The binder covers a broad surface on a Knr4/Smi1-like domain-containing protein from Wenjunlia tyrosinilytica, taking in a strand edge, a helix face and several loops with aromatic and charged side chains. The target sequence may represent just one domain of that protein.

Target: MFRSLASARGQLRGMSVWTVGSANTLKVLRLVAPPERREWAAVDWAAVERQVGLRLPADYKELVGVYGAGCFGEYLHLYQPCAAWRELDLVHQVEQGLSSLRFLRDAGALVPYRVEDPADLVPFGRAENGDECYWRRTGVEPDEWTVVVGDARGDRWTEFDGGLAEFVLGVLAASSSIAFNPY

Starting minibinder (71 residues): MSKIPFTPYVPDDDDEEIEEEFEKLFKLAKENGKEFLKEAEKFIDKYGEKLKVSGPKRGRLQRFLKILKFL

Predicted starting complex, target first:
């Protein structure tokens, strides 16, 4: 208890100064303690963004930087910028994820988003139930992007009117069997 | 009883192998539907039980099965 609280407070202070400025990411940090410290090199986001060919939202960078690979609310896995596992690697999944949607659309499935370059969707994660999670590119600035959840078969699509960190807060709240004490 | 708000990821022994096989099969689906169907049956026989039980792979399997229905 005591050691854990002190560690969390230290991480928040360091993160706030250099890595965490988004209000919704700070709300996630108040609900979910980061994993025990793993001292990895900071992500070279310029290199990642060159590889994906896109700028990425600040809250995504903050969340992957704080939490790393894992599952929020027994539901959401965020793709990681330099994952050892292709299934969770952001660059790989951005390159591959729309290709399978294009195949499904060409074969007759209803895919109500543009999946060619420039695409409407950018994959950012996967759900435990098999759903795929995307940013919807609702504007030029990545921090304006919202969330779309599509079932894996491409049969059902749900839009969330908010950014990634706000979506994560919603995931945590929807895990209602978890007692959240935000304070 | 309560769900854990965040669980660090623990990779499965054959996660990389399975992902490589999906990539090969998706490419084959685009190029040769007959051969794809043959190899898809082998893949499901080999990995189907593991893929049913969890995680990021279940959605990949569901999408793969949807592609099969169109071929």
């Amino acid at each position: 208890m005591f050691r854990s609280l002190a560690s969390a407070r230290g991480q928040l202070r360091g993160m706030s100064v250099w890595t965490v400025g988004s209000a919704n990411t700070l709300k996630v940090l108040r609900l979910v303690a980061p994993p025990e410290r793993r001292e990895w090199a900071a992500v070279d986001w310029a290199a990642v963004e060159r590889q994906v060919g896109l700028r990425l939202p600040a809250d995504y960078k903050e969340l992957v930087g704080v939490y790393g690979a894992g599952c929020f609310g027994e539901y959401l896995h965020l793709y990681q910028p330099c994952a050892a596992w292709r299934e969770l690697d952001l660059v790989h999944q951005v390159e591959q994820g729309l290709s399978s949607l294009r195949f499904l659309r060409d074969a007759g499935a209803l895919v109500p988003y543009r999946v060619e370059d420039p695409a409407d969707l950018v994959p950012f994660g996967r759900a435990e139930n098999g759903d795929e999670c995307y940013w919807r590119r609702t504007g030029v600035e990545p921090d304006e992007w919202t969330v779309v959840v599509g079932d894996a078969r491409g049969d059902r699509w749900t839009e969330f009117d908010g950014g990634l960190a706000e979506f994560v807060l919603g995931v945590l709240a929807a895990s209602s069997s978890i007692a959240f004490n935000p304070y | 009883m309560s769900k854990i708000p965040f669980t660090p990821y623990v990779p499965d022994d054959d996660d990389e192998e399975i992902e490589e096989e999906f990539e090969k099969l998706f490419k084959l689906a685009k190029e040769n539907g007959k051969e794809f169907l043959k190899e898809a049956e082998k893949f499901i026989d080999k990995y189907g039980e593991k893929l049913k039980v969890s995680g990021p792979k279940r959605g990949r399997l569901q999408r793969f099965l949807k592609i099969l229905k169109f071929l």

At the start, the binder's first strand pairs with target Cys71, while its first and third helices lie against the target surface from Trp85 to Ala109. Nothing here is measured: the structures are predicted, and each effect comes from comparing modelled interfaces. Each design is made from the current lead, initially the starting sequence, and compared with it.

## Design 1: Arg58Asn and Arg60Leu

This pair of mutations in the binder's third helix is predicted to be neutral. Arg58 only grazes the target's Glu128 loop, whereas Asn58 hydrogen-bonds to the Glu128 backbone. Arg60 lies against the like-charged target Arg126, and Leu60 rests on target Glu87 instead. Relieving that repulsion might be expected to help, but there is no net gain, and the starting sequence remains the lead.

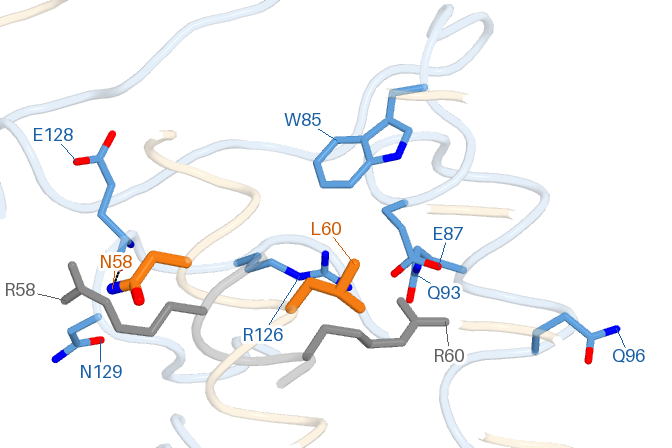
Arg58Asn and Arg60Leu near target Glu87, Arg126 and Glu128, with old side chains in gray, new ones in orange and target residues in blue. Dashes in these pictures mark polar contacts in a single prediction; some don't hold up in repeat predictions, and the text doesn't count them.

## Design 2: Glu16Lys and Phe26Leu

With Glu16Lys and Phe26Leu in the first helix, predicted binding is weaker. Binder Glu16 originally forms a salt bridge with target Arg86, and Phe26 lies against target Ser100 and Phe103. The mutant cannot be placed reliably, so its contacts are unknown. A positive charge beside Arg86 or the loss of the aromatic ring could be responsible. Neither mutation is kept.

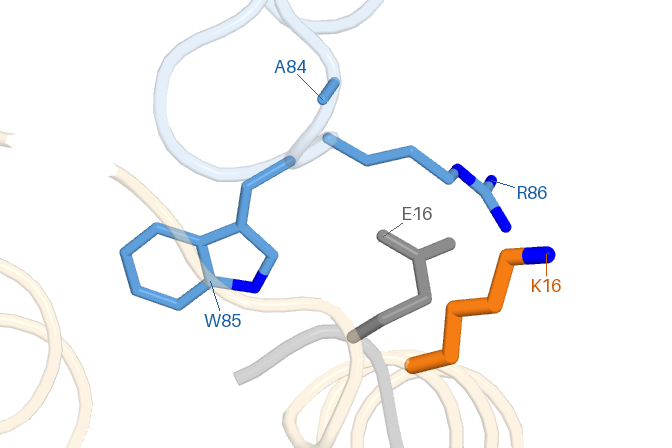
Glu16Lys beside target Ala84, Trp85 and Arg86.

## Design 3: Gln62Tyr

Gln62Tyr, in the third helix, underperforms in silico and is not retained. The glutamine sits at the fringe of the interface, just brushing target Asn129, Gly130, Ala152 and Arg153. The tyrosine variant has no dependable pose, so contacts cannot explain the decline.

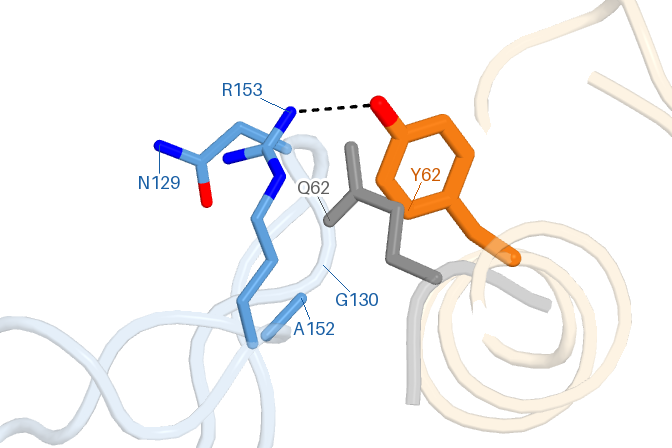
Gln62Tyr with target Asn129, Gly130, Ala152 and Arg153.

## Design 4: Pro8Lys and Gly55His

Pro8Lys and Gly55His together are predicted to be strongly deleterious. Binder Pro8, in the first strand, makes only glancing contact with target Pro35, Ala69 and Gly70, as does Gly55, in the third helix, with target Ala127 and Glu128. The mutant's placement is uncertain. Proline's rigidity or glycine's small size may matter more than these light contacts suggest. The lead is unchanged.

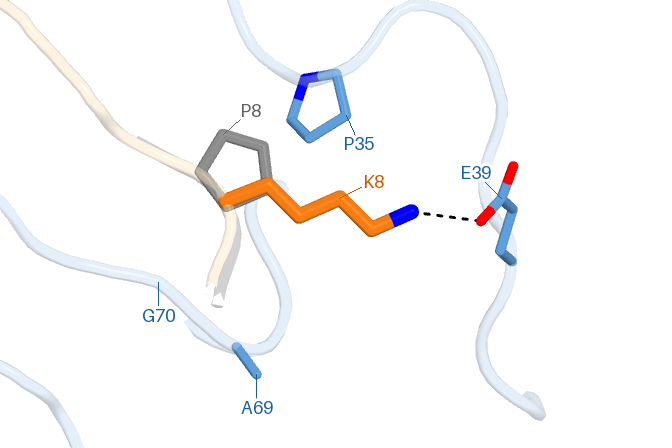
Pro8Lys near target Pro35, Ala69 and Gly70.

## Design 5: Glu16Tyr and Arg63Leu

The modelled interface improves with Glu16Tyr and Arg63Leu. In the first helix, position 16 gives up its salt bridge to target Arg86 and puts a ring against target Trp85. In the third helix, Arg63 hydrogen-bonds to target Ser100 and the Ala152 backbone and touches Leu101 and Leu104, while Leu63 simply rests on Ser100. Aromatic packing, or no longer enclosing a charge among leucines, may outweigh the lost polar bonds. Both mutations enter the new lead.

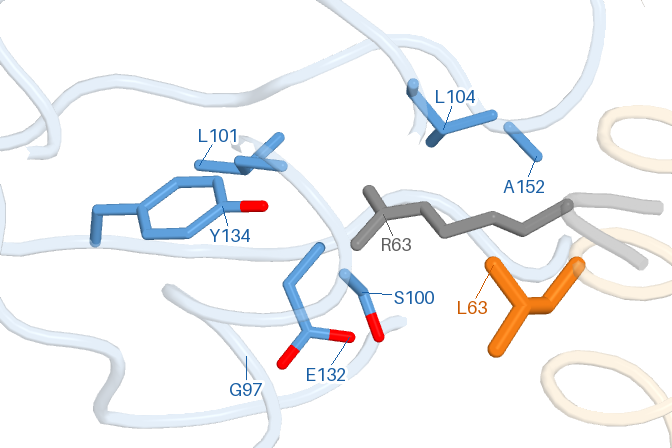
Arg63Leu among target Ser100, Leu101, Leu104 and Ala152.

## Design 6: Pro11Glu and Glu19Met

Combining Pro11Glu and Glu19Met makes predicted binding much weaker. Binder Pro11, in the loop before the first helix, leans on target Trp85. Glu19, within that helix, also touches Trp85 and binds target Arg86 through a salt bridge and a backbone hydrogen bond. No reliable pose emerges for the mutant. Either a charge beside the tryptophan or the loss of hydrogen bonding at position 19 could be costly, and both mutations are dropped.

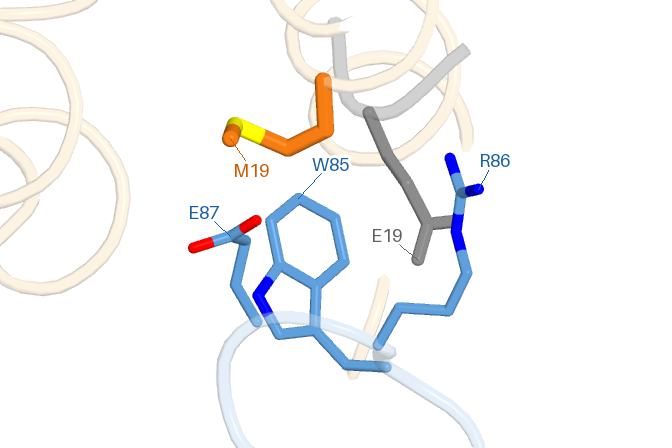
Glu19Met facing target Trp85, Arg86 and Glu87.

## Design 7: Glu23Asp and Gly55Val

Under Glu23Asp and Gly55Val, the modelled interface deteriorates sharply. The shorter Asp23, in the first helix, keeps the salt bridge to target Arg86 but loses the hydrogen bond to target His92. Val55 presses against target His77 and Glu128, and the backbone hydrogen bond from Gly55 to Glu128 disappears. As with histidine earlier, there may be too little room at position 55, although neither replacement is tested alone. The current lead stands.

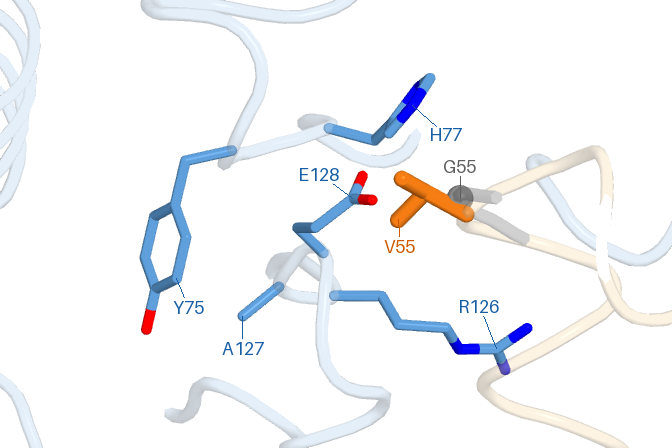
Gly55Val near target His77, Arg126 and Glu128.

## Design 8: Ile4Pro and Lys57Leu

The design carrying Ile4Pro and Lys57Leu outperforms the current lead in silico and replaces it. In the N-terminal loop, Ile4 touches target Leu172 and Ser175, whereas Pro4 has no consistent partner, though neighboring binder Lys3 gains a salt bridge to target Glu74. In the third helix, Lys57 has no stable contact in the outgoing lead, and Leu57 settles against target Trp85. More nonpolar cover for the tryptophan is a plausible benefit, but the two mutations cannot be separated.

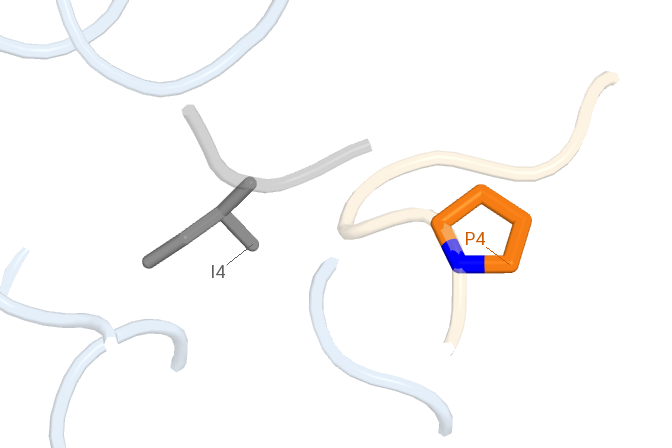
Ile4Pro, with the old binder overlaid on the new pose and no target residue near enough to draw.

## Design 9: Thr7Asn

Thr7Asn, in the first strand, leaves predicted binding essentially unchanged. Both residues make the same backbone-to-backbone hydrogen bond with target Cys71, which probably explains why the side chain can be exchanged. The lead keeps threonine.

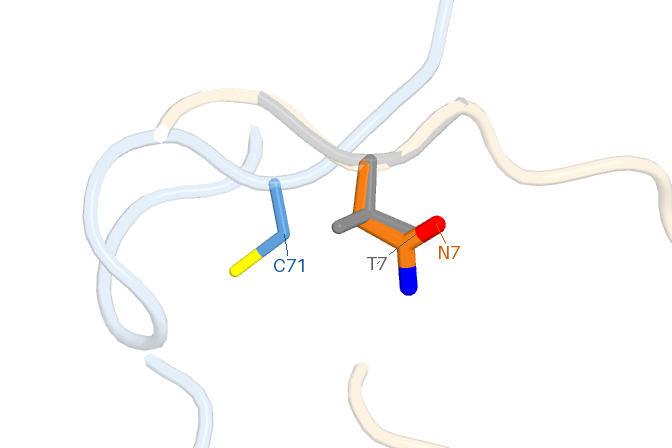
Thr7Asn alongside target Cys71.

## Design 10: Glu19Thr

Glu19Thr is predicted to be beneficial and is carried forward. In the first helix, Glu19 forms a salt bridge with target Arg86 and hydrogen-bonds to the backbone of Arg86 and Glu87. Thr19 still touches both and hydrogen-bonds to target Trp85, while binder Glu20 picks up a salt bridge to Arg86. A short, uncharged hydroxyl side chain may suit this spot because it keeps hydrogen bonding without placing an acid beside Glu87.

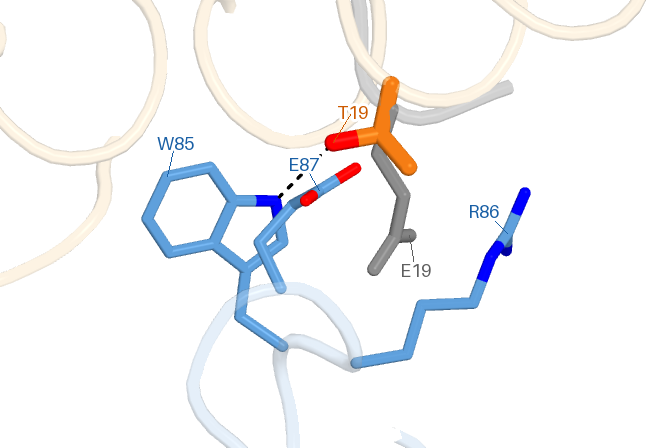
Glu19Thr against target Trp85, Arg86 and Glu87.

## Design 11: Asp15Ala and Gly59Ala

Predicted binding is weaker with Asp15Ala and Gly59Ala. In the first helix, Ala15 preserves the packing and backbone hydrogen bond that Asp15 makes with target Trp85. In the third helix, Gly59 scarcely meets the target, whereas Ala59 contacts target Arg126 and Gly130, and binder Arg60 loses its packing on target Glu87 and Arg126. Even a methyl group may nudge the helix, though losing the aspartate could also matter. The pair is set aside.

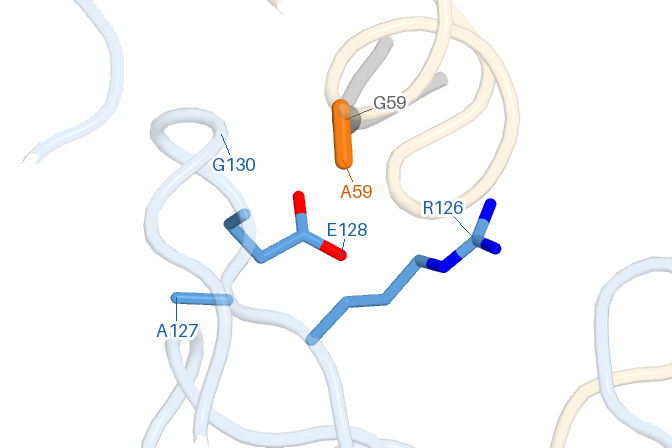
Gly59Ala near target Arg126, Ala127, Glu128 and Gly130.

## Design 12: Lys66Asp

Lys66Asp, in the third helix, is predicted to be deleterious. The lysine hydrogen-bonds to the backbone of target Asp151 and Gly154, and the aspartate trades these bonds for a salt bridge with target Arg153. This loop seems better served by a long donor that reaches its carbonyls than by a short acid. Lys66 stays.

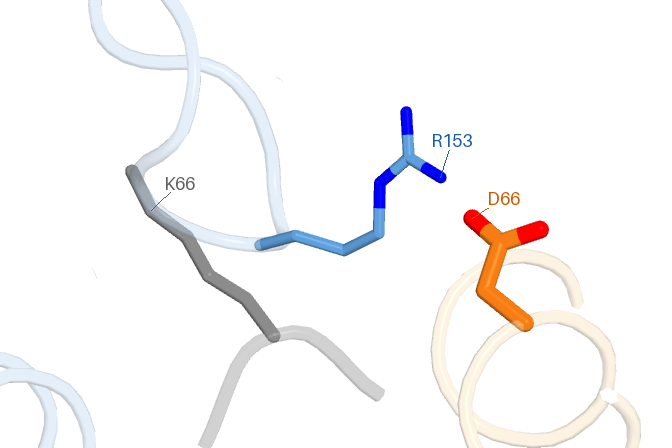
Lys66Asp beside target Arg153, with the old binder overlaid on the new pose.

## Design 13: Thr19Trp and Gly59His

Thr19Trp with Gly59His underperforms by a wide margin in silico. Binder Trp19 spreads over target Trp85, Arg86 and Glu87, hydrogen-bonding to Glu87 where threonine bonds to Trp85. His59 reaches target Arg126 and hydrogen-bonds to Glu132, contacts that glycine hardly approaches. However, binder Asp15 loses its hydrogen bond to target Trp85, and binder Glu20 its salt bridge to Arg86. Bulk at either site may push neighbors out of place, and neither mutation is adopted.

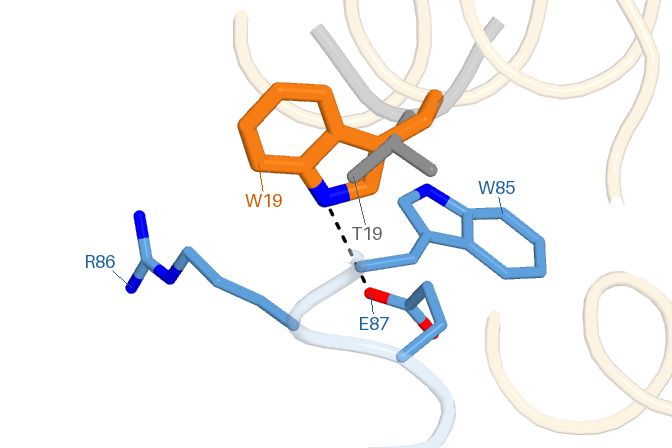
Thr19Trp next to target Trp85, Arg86 and Glu87.

## Design 14: Gln62Tyr

Made on the current lead, Gln62Tyr improves the modelled interface and is kept. Gln62 here lies on target Asn129 and Gly130, while Tyr62 packs against target Ala152 and Arg153, a reasonable setting for a flat ring. Binder Phe26 also gains contact with target Ser99 and Ser100. The same mutation underperforms in design 3, so its value evidently depends on the background, perhaps including the neighboring Leu63.

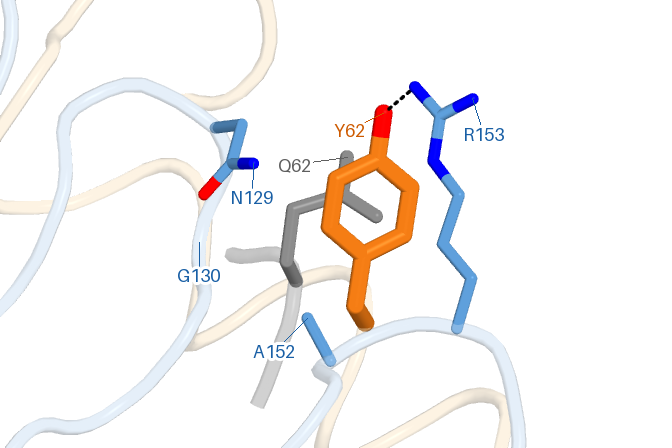
Gln62Tyr between the target's Asn129–Gly130 and Ala152–Arg153 segments.

## Design 15: Pro5Gly and Phe26Lys

Pro5Gly and Phe26Lys cause a large drop in predicted binding. In the N-terminal loop, Gly5 keeps the backbone hydrogen bond to target Gly73 but loses proline's contact with target Val32. Binder Phe26 covers target Gln96, Ser99, Ser100 and Phe103, whereas Lys26 holds no lasting contact. Uncovering this helix face is a likely cost, and a more flexible loop may add to it. The lead is retained.

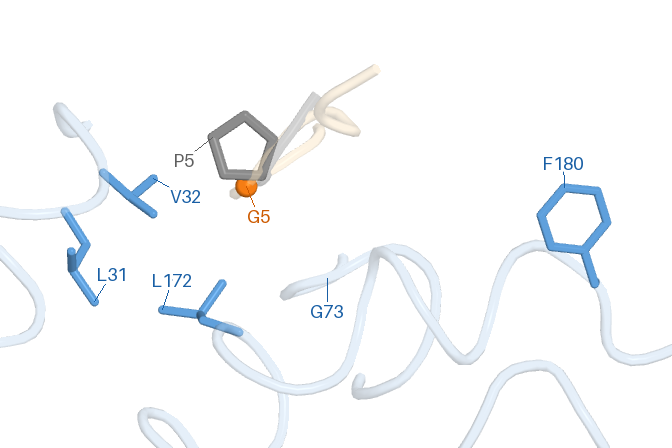
Pro5Gly near target Leu31, Val32 and Gly73.

## Design 16: Tyr16Glu

Tyr16Glu, which restores the starting residue in the first helix, is predicted to be highly deleterious. The tyrosine packs against target Trp85, but the glutamate only skims it and does not recover its original salt bridge. Binder Asp15, Thr19 and Glu20 also lose polar bonds to the target's Trp85–Glu87 loop. This single change suggests that the ring steadies the whole cluster in this background. Tyr16 remains.

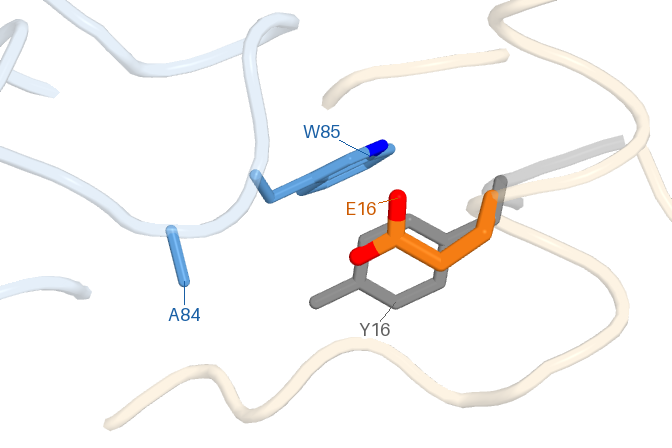
Tyr16Glu beside target Ala84 and Trp85.

## Design 17: Pro5Leu

With Pro5Leu in the N-terminal loop, the design performs on a par with the current lead in silico and is not adopted. Leu5 keeps the backbone hydrogen bond to target Gly73, while positions 5 and 6 both lose contact with target Val32. The same losses occur in design 15, which points toward Phe26Lys as the larger problem there, although glycine is never tested alone.

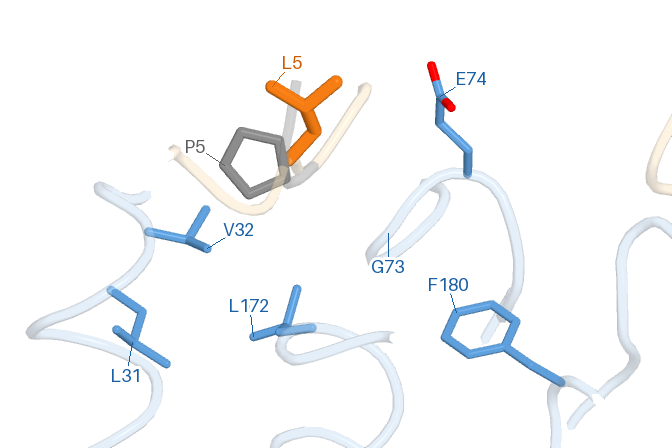
Pro5Leu near target Val32, Gly73 and Glu74.

## What the target wants from a binder

The best design overall is design 14, carrying Ile4Pro, Glu16Tyr, Glu19Thr, Lys57Leu, Gln62Tyr and Arg63Leu. Its interface is confidently modelled, and its predicted binding is far stronger than at the start.

Final sequence: MSKPPFTPYVPDDDDYEITEEFEKLFKLAKENGKEFLKEAEKFIDKYGEKLKVSGPLRGRLYLFLKILKFL

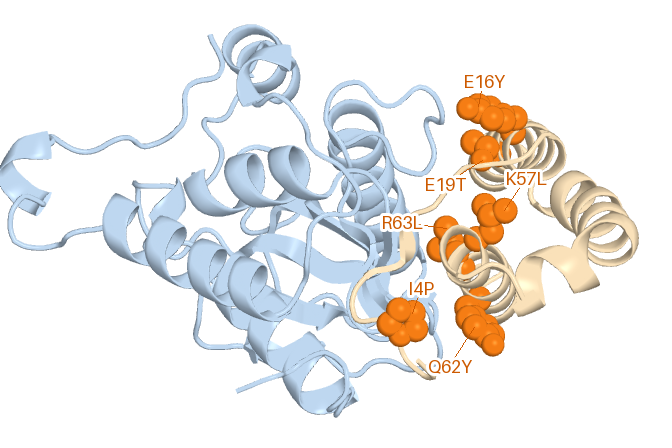
The final complex, with the target in pale blue, the binder in pale orange and side chains that differ from the start as orange spheres.

The predictions favor surrounding target Trp85 with rings and nonpolar groups: binder Tyr9, Pro11, Leu57 and, with the clearest evidence, Tyr16. Position 19 does best with a small hydroxyl side chain, while acids at 20 and 23 pair with target Arg86.

Along the target's Ser100–Ala109 stretch, the favored design offers hydrophobic side chains from binder Phe26, Leu63, Ile67 and Phe70. The target's Asp151–Gly154 loop suits a lysine donor at 66 and, in this background, tyrosine at 62. At the strand edge, binder positions 5, 7 and 9 supply backbone hydrogen bonds and Phe6 supplies packing, with some side-chain freedom at 5 and 7.

The predictions argue against glutamate at 16 in the final background and aspartate at 66. On the less certain evidence of paired mutations, they also disfavor replacing Phe26, enlarging Gly55 or Gly59, and putting long or bulky hydrophobic residues at 19.